# Minibinder substitutions against a bacterial dehydratase

The target is 3-hydroxyacyl-[acyl-carrier-protein] dehydratase from Anaeroplasma.

Target sequence: MLYNKEDIKRIIPHREPMLLLDEILEVNVLEDGNIIVKGKKTFTGEEDFFKGHFPNLPVVPGVLVLEAIAQTGAVYCLSLEENKGKNVFLVGADNIKWRRSILPKEEVYITITQGRVRHGLGKAHGEAYVDGCLACQADLVVAIR

Starting minibinder: QDYLDRFSLEQLQLIFDMIADYAAAKNEEYRELVREVERTGSREAYKALLRAMGEDGDMPALQ

Predicted starting complex, target first:
């Protein structure tokens, strides 16, 4: 475990009920300069959105899985000294696919691959896994300002 | 890993009700799987449809 929840709260501004990360597991810098960030989230089933998504069918909203992926990248970006005090904005997302539902109490493992930020813009590819199976993927464009 | 076994038959019917029209319109394989669910109502038929959609990344109704 690289960052626990208290560490994450010191890096990004998100708070409950919109803090969608439990921990950052690791950060690896590849030879090509890309960065891999791994995060983890377990939705308990007690979150208020399950009341409406859906009655008698509690499944994690896929858009919140996308948000969890984005927060994983934001933790790395805002952990860098050069970005302290800045904001990270999700500018767009493309190629979004959901391949299975995520149920309460399932451990969600997030992997995001980030390229270099150029002119305050960066691209990333994010994936969320449950039980070793790809549940969600997306290509993200982020701005740091 | 068949996370679909965690759903009751009633829950599978709820999922099916949300996605059947989309699935049938999307492609011929899904259309045939939708018809099999309609014909049998069996857990096996629900799972075959949902598994095929998941493999293609086509699970939008639950998002």

All structures and binding changes described here are computed predictions, and none is an experimental measurement.

## The target's H53–L57 loop and the binder's tail

Trial 1. The starting design is the first template, the running best on which substitutions are made. Its Y3 lies against target R100 and S101 and hydrogen-bonds to the S101 backbone, while its L14 touches target L57. Its Q63 contacts target G62 and W98, bonding to the G62 backbone. What does Y3W/L14Q/Q63L do?

Result: Computed binding goes up, and this variant becomes the template. Binder W3 keeps the packing without the hydrogen bond. Binder Q14 still touches target L57 and adds a bond to the P55 backbone, which a leucine side chain cannot make. Binder L63 trades the old contacts for a backbone bond to target S101, and binder M59 gains packing against target W98. The new amide bond and packing may both help, but no substitution can be credited alone.

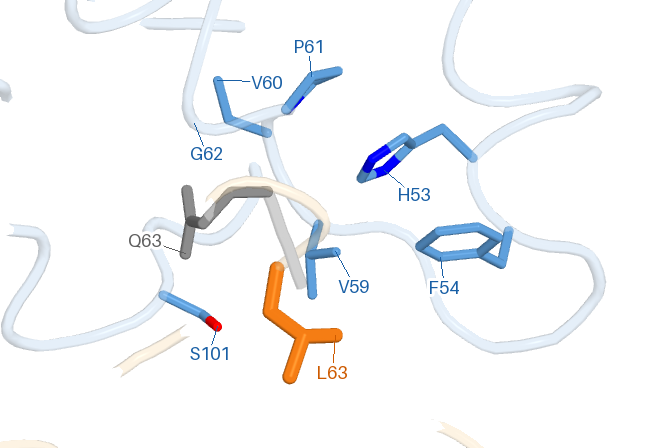
Binder Q63L, with the old side chain in gray, the new one in orange, and target residues including F54, G62 and S101 in blue. In every panel, a dashed line is a polar contact in that particular model; the text counts only contacts that most of the models share.

Trial 2. Binder Q14 engages target P55 and L57, and binder G57 grazes target K97, W98 and R99. Binder A61 rests on target W98 and shares a backbone hydrogen bond with target G62. How does Q14F/G57S/A61M fare?

Result: Computed binding drops sharply, and the model cannot place the binder reliably. With no contacts to inspect, losing the glutamine amide or glycine's flexibility are only possible causes. The template stays.

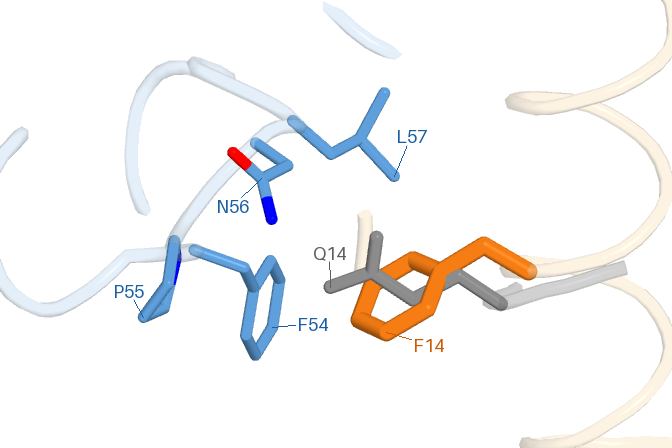
Binder Q14F beside target F54, P55, N56 and L57.

Trial 3. Binder I15 touches target L57. Binder M59 pairs its backbone with target W98 and packs against W98 and R99, while binder A61 meets target G62 and W98. What follows from I15M/M59Q/A61V?

Result: There is a large fall in computed binding, with no dependable bound structure, and the variant is dropped. A polar glutamine may suit the target's tryptophan less well than methionine does, though the other substitutions could contribute.

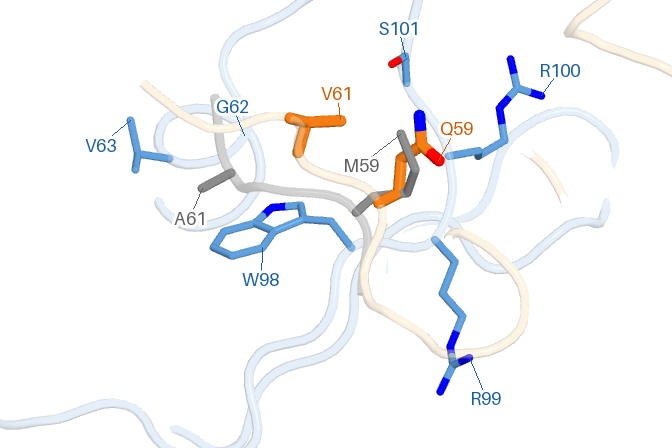
Binder M59Q/A61V near target G62, W98, R99 and S101.

Trial 4. Binder I15 contacts target L57, binder G57 skims target K97 to R99, and the backbone of binder L63 bonds to target S101. Where does I15M/G57R/L63K take computed binding?

Result: Far down, leaving the template as it is. The binder's position is too uncertain to show why. Added positive charges may be unwelcome near target K97, R99 and R100.

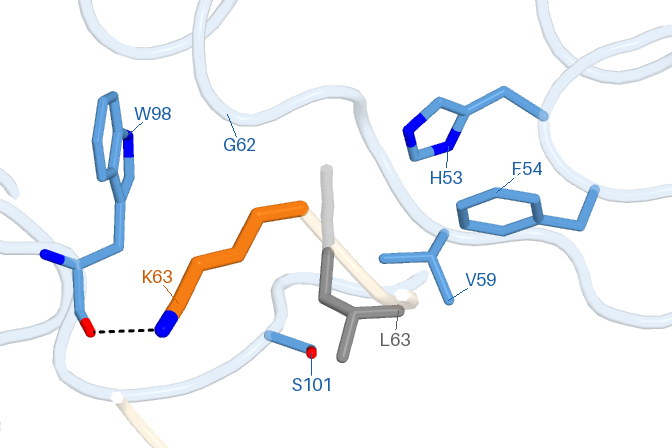
Binder L63K with target H53, F54, W98 and S101.

## Binder positions outside the contact surface

Trial 5. Y22, in the binder's first helix, has no lasting contact with the target. Does Y22Q matter?

Result: It raises computed binding and joins the template. Q22 makes no steady target contact either, but binder R6 no longer sits close to the like charge of target R100. The benefit may therefore be indirect, perhaps through a shift in how the binder sits.

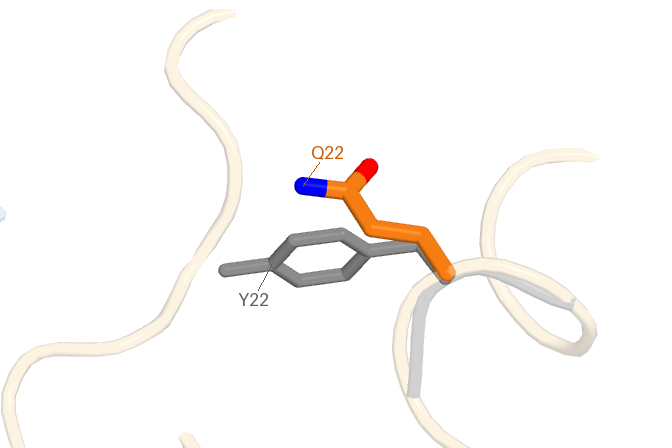
Binder Y22Q, with no target residue near enough to draw.

Trial 6. S42, in a binder loop, also lacks a steady partner on the target. What is the effect of S42D?

Result: Computed binding is essentially unchanged, and the template keeps S42. The aspartate finds no partner, which probably explains why its charge matters so little.

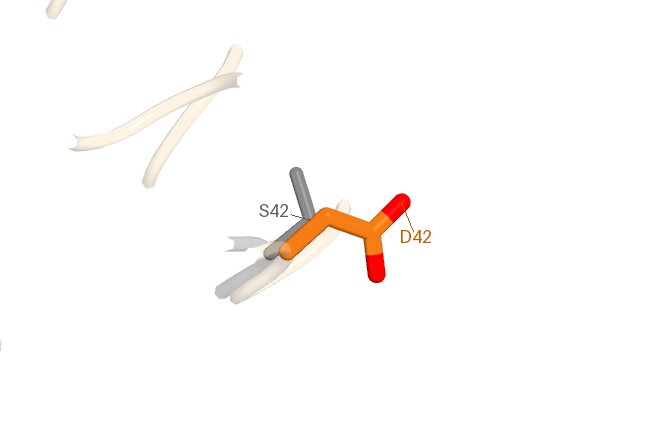
Binder S42D, with no target residue within drawing range.

## The target's K97–E106 stretch and neighboring contacts

Trial 7. D58, in the binder's tail, only brushes target W98. What happens with D58K?

Result: Computed binding goes down steeply, so D58 stays. Lysine brushes W98 just as lightly, and direct contacts do not explain the loss. Electrostatics might, since target K97, R99 and R100 could attract an acid and repel a lysine without touching either. This single substitution shows that a residue with little contact can matter greatly.

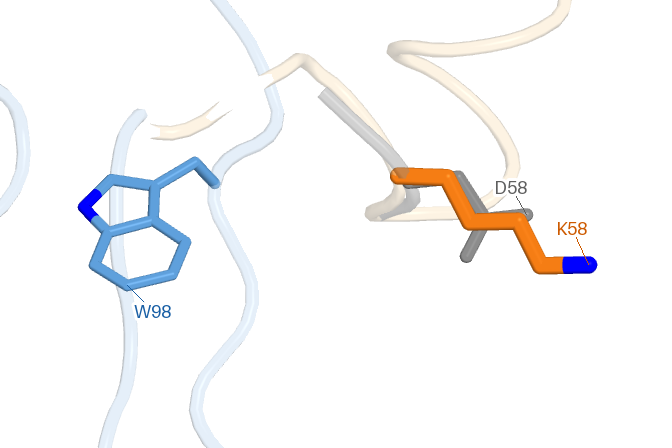
Binder D58K next to target W98.

Trial 8. Binder R6 lies against target L103 and E106, forms a salt bridge with E106 and bonds to the P104 backbone. Binder Q14 engages target P55 and L57, and binder M18 rests on target F54. How does R6Y/Q14E/M18R compare with the template?

Result: Its computed binding is much lower, and it is set aside without a trustworthy model of the complex. Chemistry makes each substitution a suspect. Tyrosine cannot form the salt bridge, charged glutamate cannot donate a hydrogen bond to a backbone carbonyl, and arginine brings charge to a hydrophobic contact.

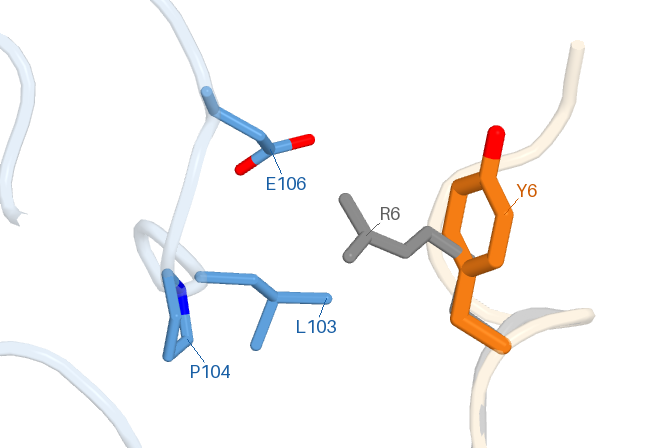
Binder R6Y, overlaid on the template's pose, near target L103, P104 and E106.

Trial 9. Binder Q14 bonds to target P55 and touches L57, binder M59 lies along target W98 and R99, and binder A61 meets target G62 and W98. What comes of Q14L/M59D/A61V?

Result: Computed binding falls a long way, and the template stands. Binder L14 retains only its packing. Binder D59 preserves the old contacts, reaches target R100 and hydrogen-bonds to S101. Binder V61 moves to target V59, leaving G62 and W98 to binder L62. The bond to target H53 passes from binder L62 to L63, which releases target S101. The tail appears to slip along the site, and its new bonds seem not to offset that shift and the lost P55 bond.

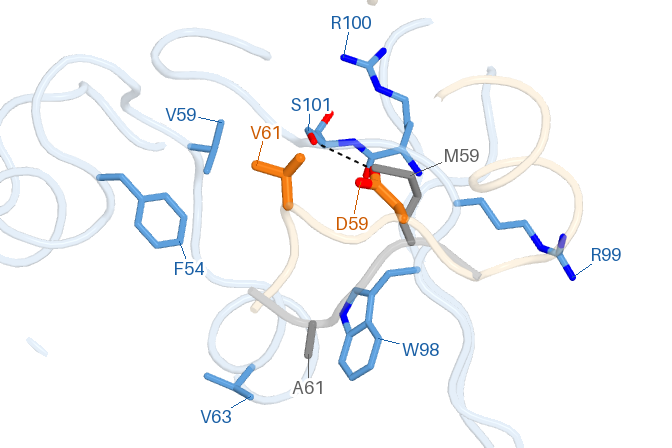
Binder M59D/A61V among target V59, W98, R99, R100 and S101.

Trial 10. Binder W3 covers target R100 and S101, binder G54 in the third helix grazes target R99, and binder A61 contacts target G62 and W98. What does W3Y/G54Q/A61F bring?

Result: A steep decline in computed binding, so nothing is carried forward. Binder Y3 regains its bond to target S101, while binder Q54 and F61 lean on target R99 and S101 respectively. However, the tail loses its backbone bonds to target W98, G62 and H53, and binder M59 leaves target R99. Those losses probably outweigh the gains.

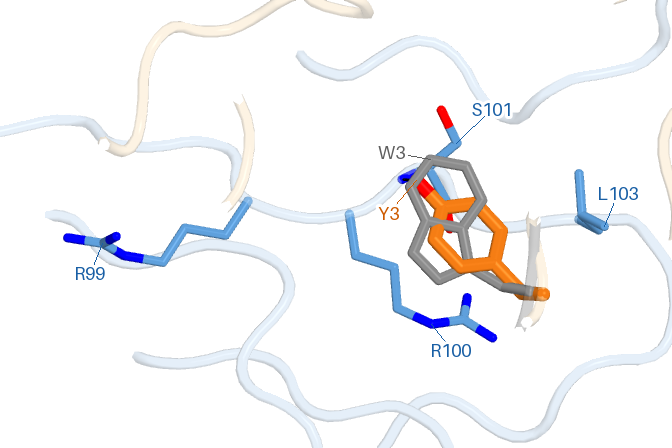
Binder W3Y beside target R99, R100, S101 and L103.

Trial 11. Binder G54 lightly touches target R99, binder G57 skims target K97 to R99, and binder M59 holds target W98 and R99. How does computed binding respond to G54Q/G57L/M59L?

Result: It goes down heavily, and the template is retained. Binder Q54 bonds to the backbone of target R99, and the new leucine at binder position 57 packs against that arginine. Binder L59, though, has no stable contact, and backbone bonds to target R99, G62 and H53 from binder E55, A61 and L62 disappear. Hydrophobicity at position 59 is apparently not enough to seat this altered tail.

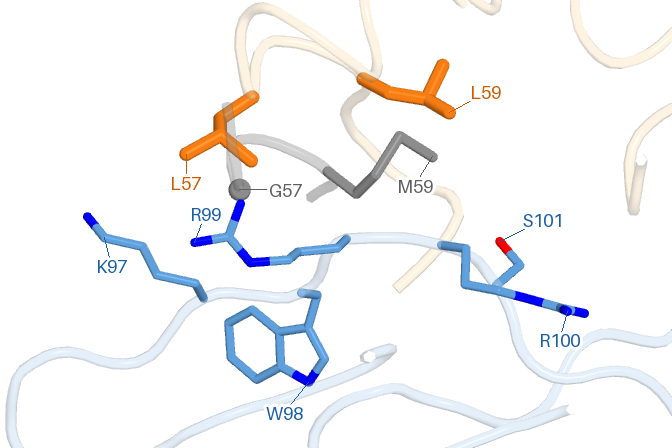
Binder G57L/M59L along target K97, W98, R99, R100 and S101.

## The binder's helices and the loops at either end

Trial 12. Binder E32 in the second helix, S42 in a loop and L50 in the third helix all lack persistent target contacts. What does E32R/S42D/L50Y change?

Result: Computed binding stays about level, and the substitutions are not kept. None of the new side chains engages the target, a likely reason such different chemistry is tolerated.

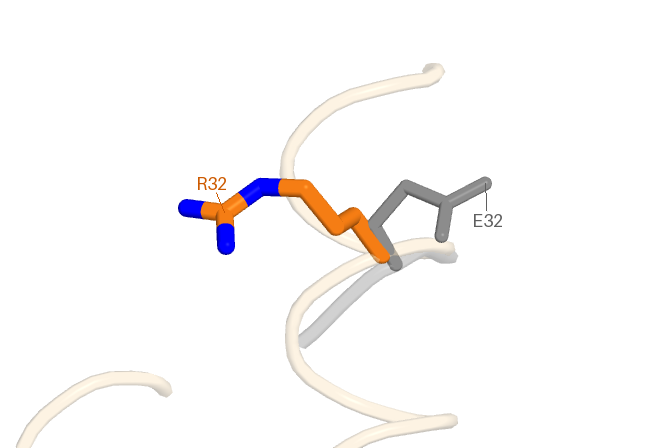
Binder E32R, with no target residue close enough to appear.

Trial 13. Binder R6 engages target L103, P104 and E106, and binder G54 just reaches target R99. Binder L62 rests on target F54, with a backbone bond to target H53. How does R6K/G54S/L62A do?

Result: Computed binding rises, making this the new template. Binder K6 keeps target L103 and forms salt bridges with both E106 and D131, although it loses the P104 bond and approaches the positive R100. Binder S54 hydrogen-bonds to the target R99 backbone, and binder A62 preserves the leucine's contacts. The added salt bridge and hydrogen bond are plausible contributors, but their effects are not separated.

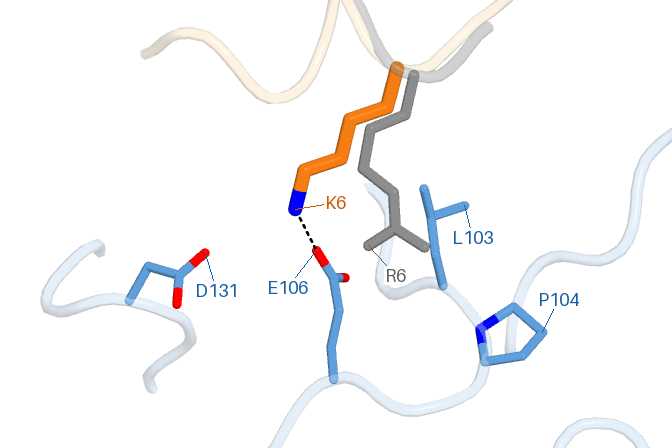
Binder R6K with target L103, P104, E106 and D131.

Trial 14. Binder K6 touches target L103 and pairs with E106 and D131. Binder A62 meets target H53 and F54, and binder L63 bonds through its backbone to target S101. What is the outcome of K6M/A62H/L63N?

Result: The template is kept, as computed binding plunges and no reliable bound arrangement emerges. Methionine cannot make the salt bridges, which may account for some of the loss, but the tail substitutions could matter too.

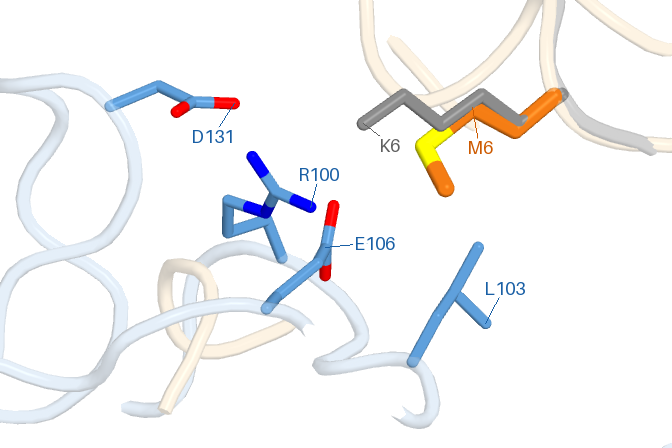
Binder K6M, superimposed on the template's pose, with target R100, L103, E106 and D131.

Trial 15. Binder S54 bonds to target R99, binder A61 contacts target G62 and W98, and binder L63 bonds to target S101. What happens with S54Q/A61F/L63Q?

Result: Computed binding holds roughly steady, and the template does not change. Binder Q54 bonds to and packs against target R99. Binder F61 keeps the backbone bond to target G62 and settles against target F54, L57 and V59. The backbones of binder G57 and D58 pair with target W98. Binder A62 leaves target H53 and F54 for G62, and binder Q63 takes over the H53 bond. Unlike in trial 10, the tail stays anchored, which may be why Q54 and F61 are tolerated here.

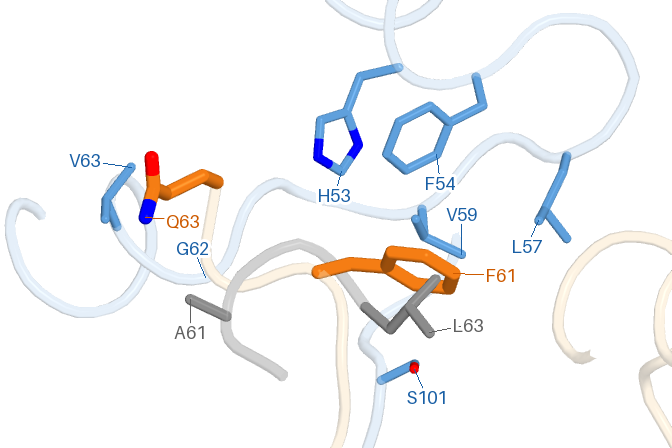
Binder A61F/L63Q near target H53, F54, L57, V59 and G62.

Trial 16. In the binder's first helix, I15 touches target L57, while L9 and A25 have no steady target contact. What does L9D/I15M/A25S do?

Result: Computed binding goes up, and all three substitutions enter the template. Binder M15 still touches target L57, and binder D9 and S25 gain no partners, so the contacts leave the improvement unexplained. The presence of I15M here suggests that its companions drive the losses in trials 3 and 4.

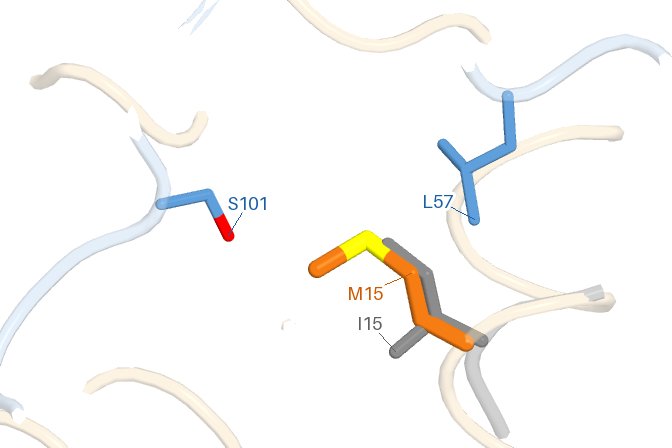
Binder I15M with target L57 and S101.

## The interface as a whole

The best design is the trial 16 variant, whose computed binding is far above that of the start. It carries Y3W/R6K/L9D/L14Q/I15M/Y22Q/A25S/G54S/L62A/Q63L.

Final sequence: QDWLDKFSDEQLQQMFDMIADQAASKNEEYRELVREVERTGSREAYKALLRAMSEDGDMPAAL

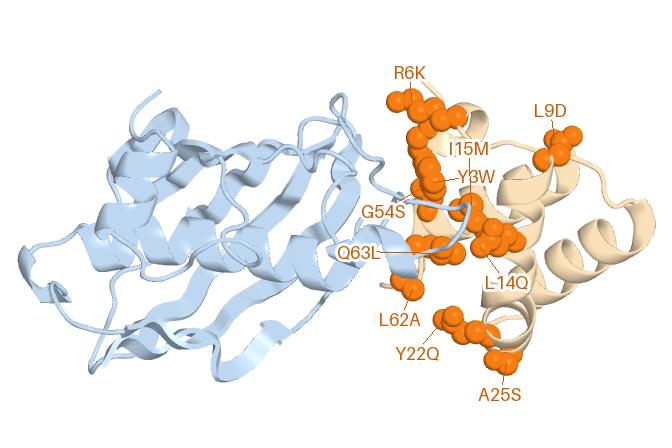
The final complex, with the target in pale blue, the binder in pale orange and side chains that differ from the start as orange spheres.

The predictions favor hydrophobic cover for target F54 and L57, supplied by binder F7, M15 and M18. Beside it, the amides of binder Q11 and Q14 bond to the target backbone at N56 and P55. They also favor an aromatic residue at binder position 3 against target R100 and S101, and a positive one at position 6 facing target E106 and D131. Serine at binder position 54 provides a hydrogen bond to target R99.

In the tail, the predictions favor side chains that let the backbone bond to target W98, G62 and H53. Binder G57, D58, M59, A61, A62 and L63 do this together, and position 61 can accept phenylalanine when the tail stays anchored. The clearest thing to avoid is lysine at binder position 58. Replacing binder Q14, G57 or M59, or removing the positive charge at position 6, also accompanies large losses in computed binding, though always alongside other substitutions.